Biochemist: A lone tryptophan stands out among the histidines and acidic residues of this mostly helical site, on a Clostridiaceae transporter or possibly one domain of it.

The target is: MKKRFMIEQCRRLGIIHQEESEELKQEDELNSKWLIIHNDGHKELMNDFVKFLKSTDNEEKRVAKKWLKKSIKKSNDIIKKLDAKYNDFVNDEVMNQEDERIYHMNDGAICIAYTLINIIDKSKYISKLK

The starting nanobody is: DVQLVESGGGLVQPGGSLRLSCAASGDISYVVQRGWYRQAPGKQRELVATIDKMQTGVYADSVKGRFTISRDNAKNTVYLQMNSLRPEDTAVYYCNAVDMLGSVRRKQYWGQGTLVTVSS

Backbone model:
């Protein structure tokens, strides 16, 4: 896997998510802020992943995927703690604003991490075309 | 792709109750939010309620306290329990799913709608 390809994918996705978040700010919808925070979770994970890719000479797919899976586990552990804290409040809006922000940030990080894993898995096909 | 199928609409007297269902099929791995919107004749479509993966519900002020959104993850189904129905709740109700896969812009999926009529 070429790390330059993955860095460019993160850059392109960042532009898409930024434009979407600007559109969401203009929409007068009840949940727009949580969708924006979800996109902030995408951005934060991708920034950290790009830093990781730049810090290593190893371009093996398994190394990049291991980093992403470790990040997924970390975010899942955070969400699991939130779920346990609010377990008795299913379908209740008593979750405080900070915990809800943390949830949406980490859910966004998990979603983009899986997307990046899928892109890595398909990069073998793209490399063969070169 | 996600397909959404609504059911449970109908005619009800004021003060009555209905439960709407929205079954989802297809790849829902990146669906981060499910919800219900409604559109009354001559009105713009408005948000009624949403629910996230943590089952946190958000409600429009006009339905708060009367409507409850819930989900059954085993059936991939979202429900809208509508109590104390009023004539102004008459509308076509649409279920919605928001997919934030991240490889593209967010994608919204919509059901075909189910009519709720509250006759005075």
């Amino acid at each position: 896997m070429k790390k330059r390809f993955m860095i460019e994918q993160c850059r392109r996705l960042g532009i898409i998510h930024q434009e979407e978040s600007e559109e969401l700010k203009q929409e007068d919808e009840l949940n727009s802020k949580w969708l924006i925070i979800h996109n902030d979770g995408h951005k934060e994970l991708m920034n950290d992943f790009v830093k990781f890719l730049k810090s290593t000479d190893n371009e093996e797919k398994r190394v990049a995927k291991k980093w992403l899976k470790k990040s997924i586990k970390k975010s899942n552990d955070i969400i699991k703690k939130l779920d346990a804290k609010y377990n008795d409040f299913v379908n209740d809006e008593v979750m405080n604003q900070e915990d809800e922000r943390i949830y949406h940030m980490n859910d966004g990080a998990i979603c983009i991490a899986y997307t990046l894993i899928n892109i890595i898995d398909k990069s073998k096909y793209i490399s063969k075309l070169k | 792709d996600v397909q959404l199928v609504e059911s449970g609409g109908g005619l009800v007297q004021p003060g009555g109750s209905l439960r709407l269902s929205c079954a989802a099929s297809g790849d829902i791995s990146y669906v981060v939010q499910r919800g219900w919107y409604r559109q009354a004749p001559g009105k713009q479509r408005e948000l009624v309620a949403t629910i996230d993966k943590m089952q946190t519900g958000v409600y429009a002020d006009s339905v708060k306290g009367r409507f409850t959104i819930s989900r059954d993850n085993a059936k991939n189904t979202v429900y809208l329990q509508m109590n104390s129905l009023r004539p102004e709740d008459t509308a076509v109700y649409y279920c919605n799913a928001v997919d934030m896969l991240g490889s593209v812009r967010r994608k919204q999926y919509w059901g075909q709608g189910t009519l709720v009529t509250v006759s005075s």

Numbering runs sequentially along each chain, without an antibody scheme. How should I read the results?

Structural biologist: Every structure and every change in binding is a prediction, not a measurement. Each trial is made from the best design so far and compared with it.

Biochemist: The first trial takes the binder's methionine 100 to serine and arginine 106 to asparagine, both in CDR3. What happens?

Structural biologist: The pair scores below the starting design. Met100 rests against the target's Leu35 and His38, while Arg106 touches Leu24, forms a backbone hydrogen bond to Glu20 and pairs with Glu27. Short, neutral side chains may sacrifice packing and charge attraction, but the variant cannot be placed reliably.

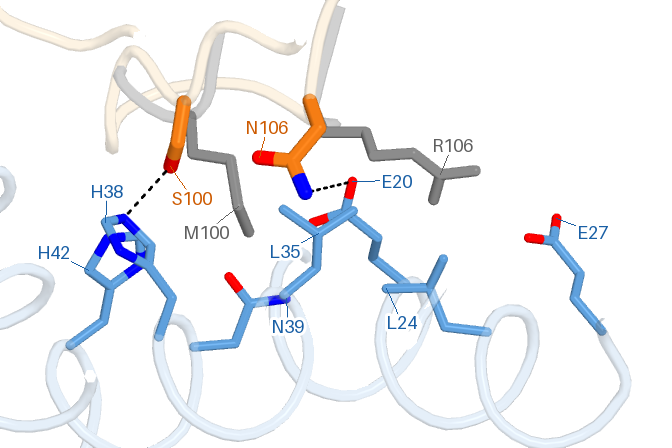
Methionine 100 to serine and arginine 106 to asparagine, with old side chains gray, new ones orange, and target residues including Glu20, Leu35 and His38 blue. Each close-up shows one of several predicted models, with close polar atoms joined by dashes; only those that persist from model to model count as bonds in the text.

Biochemist: And arginine 106 to threonine alone?

Structural biologist: It is predicted to weaken binding. No dependable arrangement emerges, but threonine lacks the length and charge for the salt bridge to target Glu27, which suggests that this acidic stretch suits arginine.

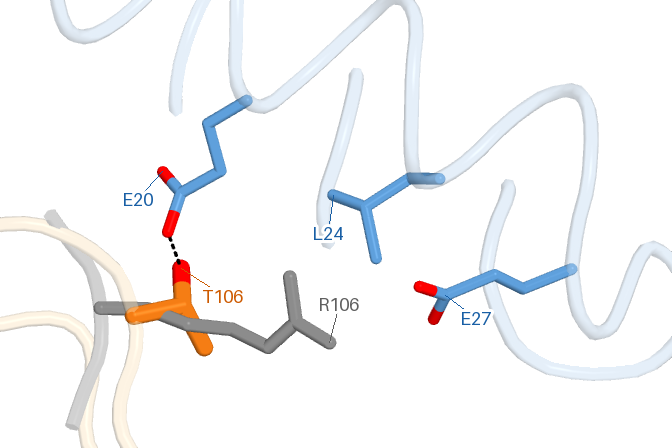
Arginine 106 to threonine, beside target Glu20, Leu24 and Glu27.

Biochemist: What about methionine 100 to leucine with arginine 105 to serine?

Structural biologist: That is inferior by the score, and its placement is uncertain. Leucine stays hydrophobic, whereas serine cannot reproduce the salt bridges from Arg105 to target Glu19 and Glu23. I suspect the lost charge, though neither replacement is isolated.

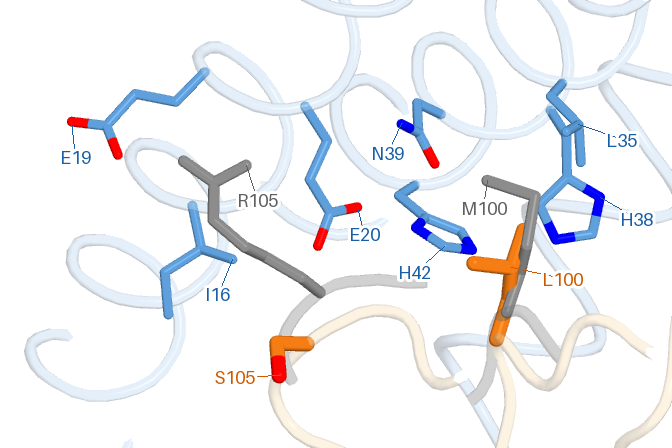
Methionine 100 to leucine and arginine 105 to serine, near target Glu19, Leu35 and His38.

Biochemist: Staying in CDR3, how does leucine 101 to tyrosine fare?

Structural biologist: It scores level with the start, so leucine stays. Leu101 makes a backbone hydrogen bond to target Thr115, while the tyrosine only grazes Cys111, Tyr114 and Thr115. The ring apparently finds little surface to bury.

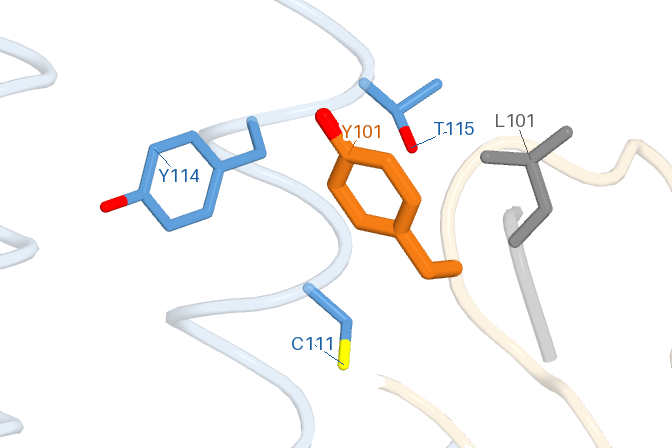
Leucine 101 to tyrosine, with target Cys111, Tyr114 and Thr115.

Biochemist: In CDR2, what comes of threonine 50 to tyrosine and glycine 57 to isoleucine?

Structural biologist: The combination is computed to be unfavorable. Thr50 just brushes target Asn31, and Gly57 has no consistent partner. Added bulk might crowd the interface or distort the loop, but there is no trustworthy complex to confirm either.

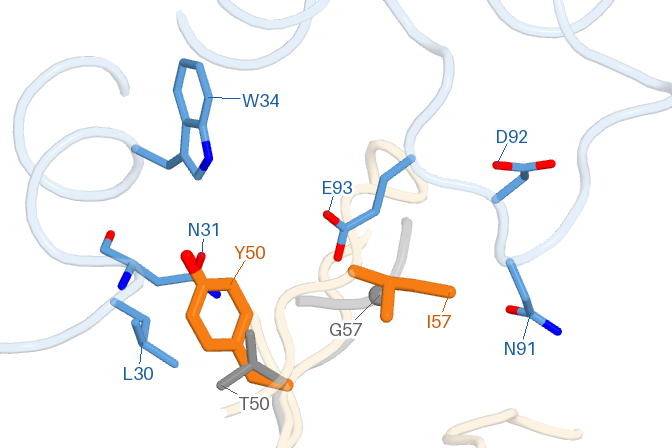
Threonine 50 to tyrosine and glycine 57 to isoleucine, overlaid on the earlier pose near target Asn31, Trp34 and Asp92.

Biochemist: Suppose we take lysine 53 to leucine and arginine 106 to serine?

Structural biologist: The variant scores below the start and has no clear binding position. Lys53 in CDR2 forms a salt bridge with target Asp107, as Arg106 does with Glu27. Both replacements remove a positive charge facing a carboxylate, so either could be responsible.

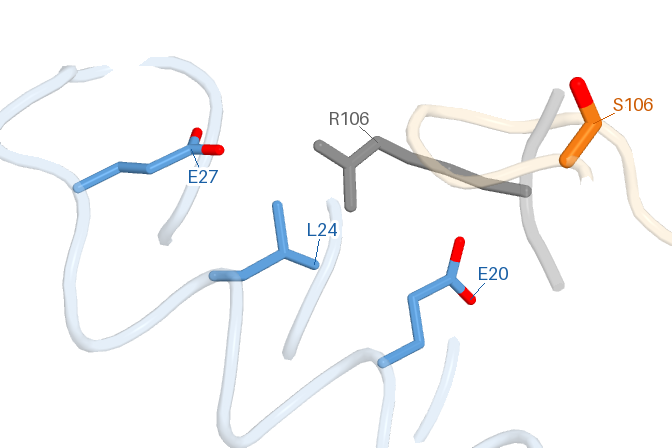
Arginine 106 to serine, beside target Glu20, Leu24 and Glu27.

Biochemist: What does glycine 57 to aspartate do by itself?

Structural biologist: Predicted binding weakens. Glycine has no lasting contact to lose, and the aspartate's position is unresolved. It might be repelled by target Asp92 and Glu93, or the loop may prefer glycine's backbone freedom.

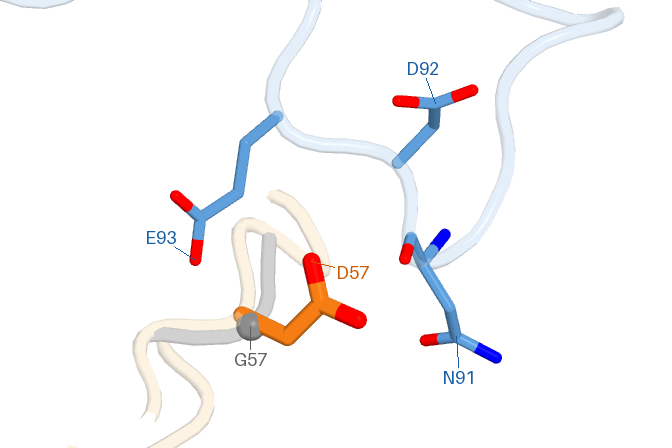
Glycine 57 to aspartate, superimposed on the earlier pose near target Asn91, Asp92 and Glu93.

Biochemist: And methionine 54 to arginine, also in CDR2?

Structural biologist: The modelled interface improves, making this the best design so far. Methionine lies against target Leu82, Asp83, Met95 and Tyr103. Arginine keeps Met95 and Tyr103, and the binder's Thr50 now settles against target Asn31. Arginine's long stem can stand in for methionine, and its charge may suit the acidic surroundings, although it shows no salt bridge.

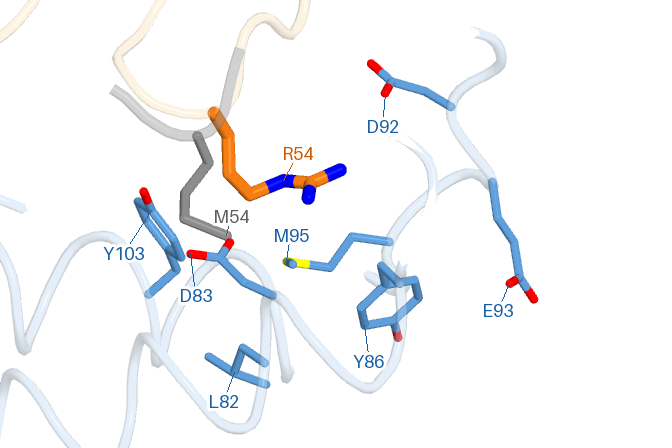
Methionine 54 to arginine, among target Asp83, Tyr86, Met95 and Tyr103.

Biochemist: From there, what about arginine 54 to tyrosine with arginine 106 to tyrosine?

Structural biologist: That scores far below the best design so far. Arg54 leans on target Met95 and Tyr103, and Arg106 now forms salt bridges with both Glu20 and Glu27. The tyrosines cannot be located with confidence, but rigid, neutral rings are probably poor substitutes for flexible cations here.

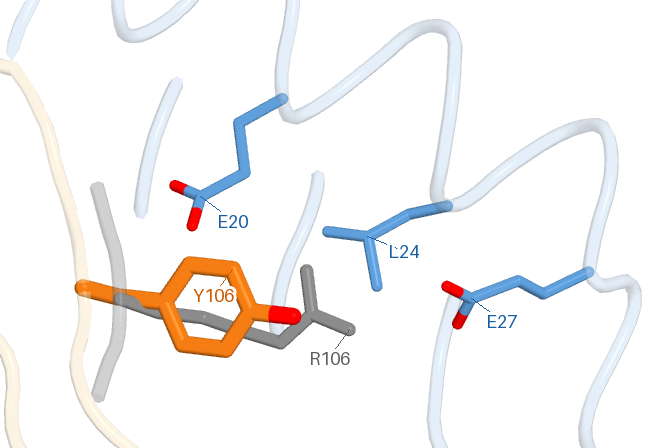
Arginine 106 to tyrosine, overlaid on the earlier pose beside target Glu20, Leu24 and Glu27.

Biochemist: How about methionine 100 to glutamate and glycine 102 to serine?

Structural biologist: They are computed to be strongly unfavorable, with no reliable fit. Met100 covers target Leu35 and His38, and Gly102 has a backbone hydrogen bond to His17. Glutamate brings negative charge toward an already acidic surface, while serine might disturb the turn supporting that bond.

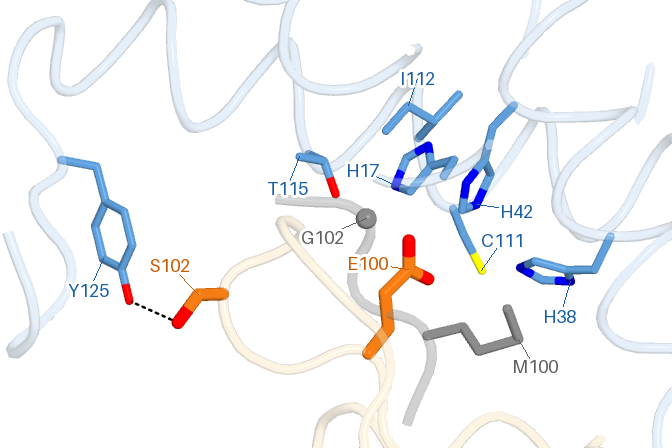
Methionine 100 to glutamate and glycine 102 to serine, near target His17, His38 and His42.

Biochemist: What follows from serine 103 to arginine, in CDR3?

Structural biologist: It is predicted to weaken binding greatly. Serine only skims target Leu13, Ile16 and Thr115, and the variant has no convincing placement. Arginine may be too large, or repelled by the target's Arg12. Positive charge seemingly does not suit the whole site.

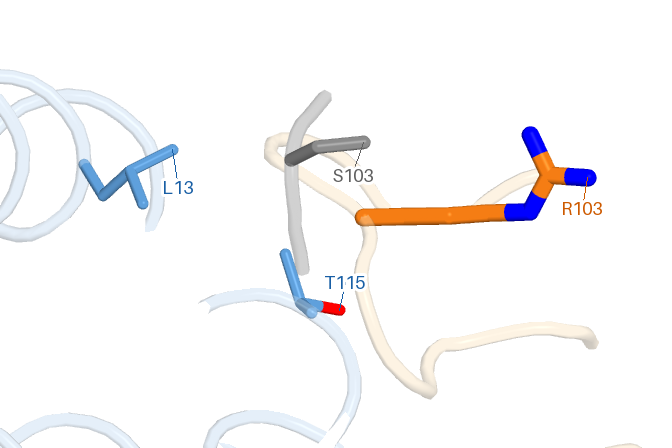
Serine 103 to arginine, laid over the earlier pose near target Leu13 and Thr115.

Biochemist: And tyrosine 30 to asparagine in CDR1, together with arginine 106 to tyrosine?

Structural biologist: The pair is far inferior by the score, and its geometry is uncertain. It removes the ring lying against target Cys111 and the charge paired with Glu20 and Glu27. Losing Arg106 is a recurring suspect, but the share due to Tyr30 is unknown.

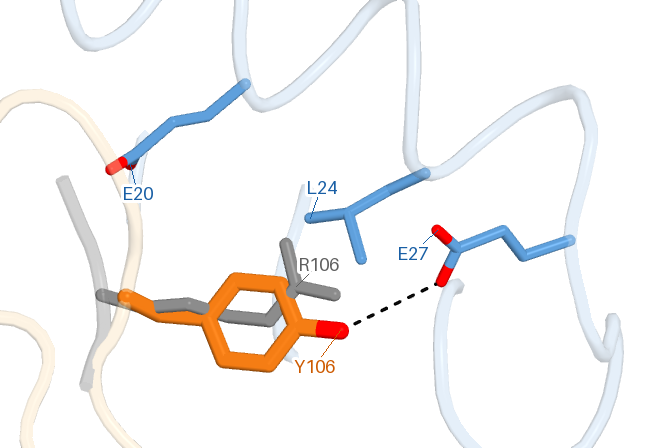
Arginine 106 to tyrosine, with target Glu20, Leu24 and Glu27.

Biochemist: What about serine 103 to aspartate with valine 104 to alanine?

Structural biologist: This is superior by the score, and both replacements join Arg54. Asp103 lightly touches target Arg12, Leu13 and Thr115, where serine brushes Leu13, Ile16 and Thr115. Ala104 adds faint contact with Leu13 and His17 to valine's with Ile16. Aspartate may complement Arg12, consistent with arginine's result at this position, and alanine may let the loop settle. Such light contacts establish neither explanation.

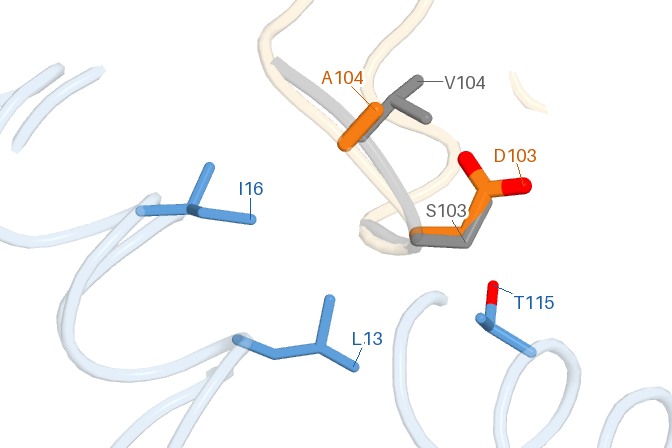
Serine 103 to aspartate and valine 104 to alanine, beside target Leu13, Ile16 and Thr115.

Biochemist: Back in CDR1, how does valine 32 to isoleucine compare?

Structural biologist: The score is essentially unchanged, so valine remains. Isoleucine preserves the contact with target His38 and also reaches Leu35, but that extra hydrophobic contact brings no evident advantage.

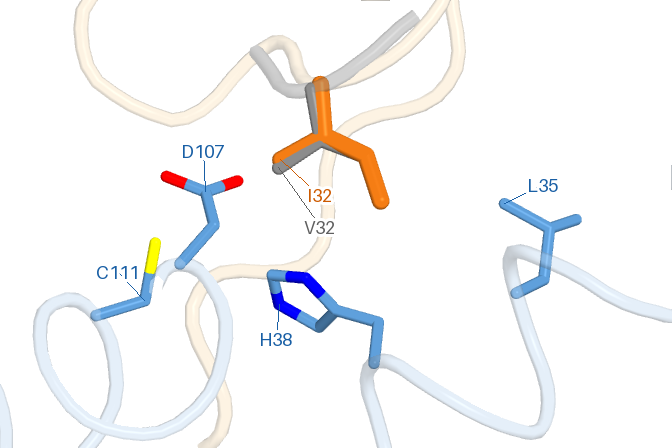
Valine 32 to isoleucine, near target Leu35 and His38.

Biochemist: What happens with valine 58 to leucine in CDR2 and methionine 100 to glycine?

Structural biologist: Together they are predicted to strengthen binding greatly, and both are carried forward. Val58 touches target Leu30, whereas Leu58 lies against Trp34, the site's tryptophan. Gly100 gives up methionine's packing against Leu35 and His38, merely skirting His38, His42 and Cys111.

Elsewhere, the binder's Gln33 and Asp52 also meet Trp34, and its Thr50 hydrogen-bonds to the backbone of target Leu30. Asp52 is no longer close to the like-charged target Glu100. The binder's Arg106 leaves Leu24 and Glu27, and in this design lies against target Glu20, Leu35 and His38. Leucine's reach and the room left by methionine may allow a snugger fit, but neither replacement can take the credit alone.

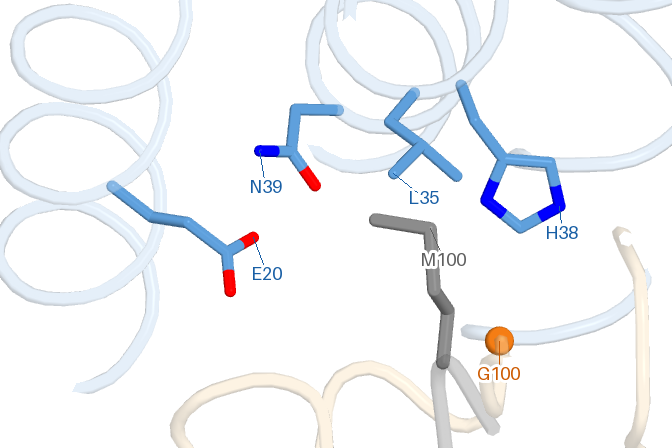
Methionine 100 to glycine, with target Glu20, Leu35, His38 and Asn39.

Biochemist: On that background, what about glycine 57 to threonine?

Structural biologist: The modelled interface deteriorates. Neither residue holds a target contact. Although Leu58 gains target Leu30, the binder's Gln33 loses its packing against Trp34 and Leu35, and Thr50 loses its hydrogen bond to Leu30. A change in loop shape would fit this result and those with aspartate and isoleucine.

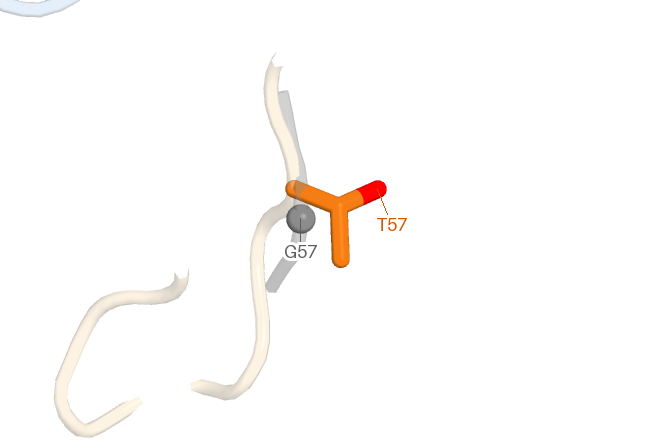
Glycine 57 to threonine, with no target residue near enough to draw.

Biochemist: And next door, threonine 56 to arginine?

Structural biologist: It scores about the same and is not kept. Arginine retains threonine's contact with target Trp34, adding Met95 and a hydrogen bond to the Glu93 backbone. However, the binder loses hydrogen bonds from Gln33 to the Asn31 backbone, Tyr37 to Asn31, and Thr50 to the Leu30 backbone. Gains and losses plausibly cancel.

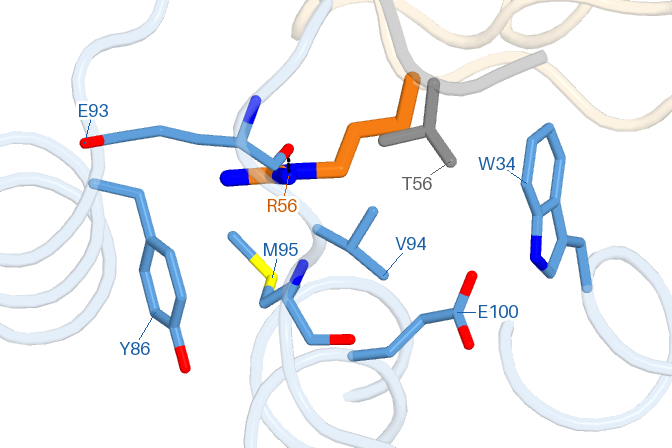
Threonine 56 to arginine, near target Trp34, Glu93 and Met95.

Biochemist: What does glutamine 55 to aspartate do in the same loop?

Structural biologist: It is computed to be neutral, so glutamine stays. Neither side chain engages the target steadily. The binder's Leu58 picks up target Leu30, perhaps offset by Asp52 again approaching target Glu100.

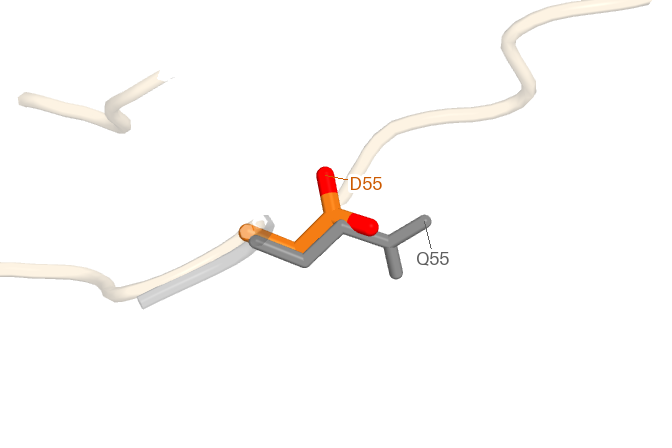
Glutamine 55 to aspartate, with no target residue within drawing distance.

Biochemist: Which design is best overall?

Structural biologist: The one combining methionine 54 to arginine, valine 58 to leucine, methionine 100 to glycine, serine 103 to aspartate and valine 104 to alanine. It scores far above the start, with a confidently predicted interface.

Its sequence is: DVQLVESGGGLVQPGGSLRLSCAASGDISYVVQRGWYRQAPGKQRELVATIDKRQTGLYADSVKGRFTISRDNAKNTVYLQMNSLRPEDTAVYYCNAVDGLGDARRKQYWGQGTLVTVSS

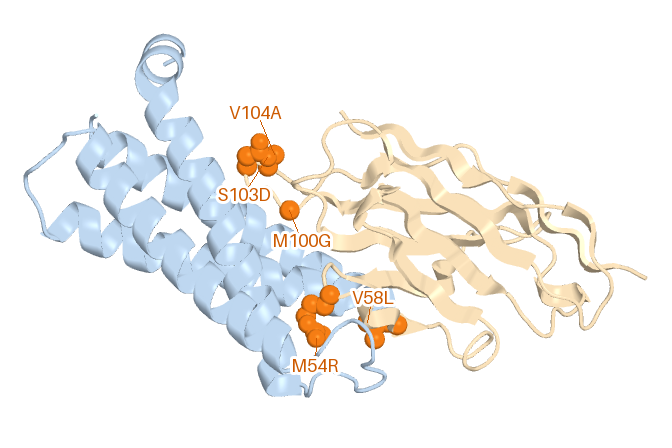
The whole final complex, with the target pale blue, the binder pale orange and side chains that differ from the start as orange spheres.

Biochemist: So what does this target want from a binder?

Structural biologist: The predictions favor long, positive side chains facing its carboxylates: the binder's Lys53 at Asp107, Arg105 at Glu19 and Glu23, and Arg106 at Glu20. Arg54 suits the patch formed by target Tyr86, Met95 and Tyr103.

They also favor surrounding target Trp34 with the binder's Gln33, Asp52, Thr56 and hydrophobic Leu58, while polar Gln33, Tyr37 and Thr50 supply hydrogen bonds around target Leu30 and Asn31. In CDR3, Leu101 and Gly102 make backbone hydrogen bonds to target Thr115 and His17. Nearby, the preference is for compact Gly100, Asp103 and Ala104, though each arrives as part of a pair.

The predictions argue against stripping those positive charges, putting arginine at binder position 103, or giving Gly57 a side chain. Extra bulk at binder positions 32, 56 and 101 brings no computed benefit.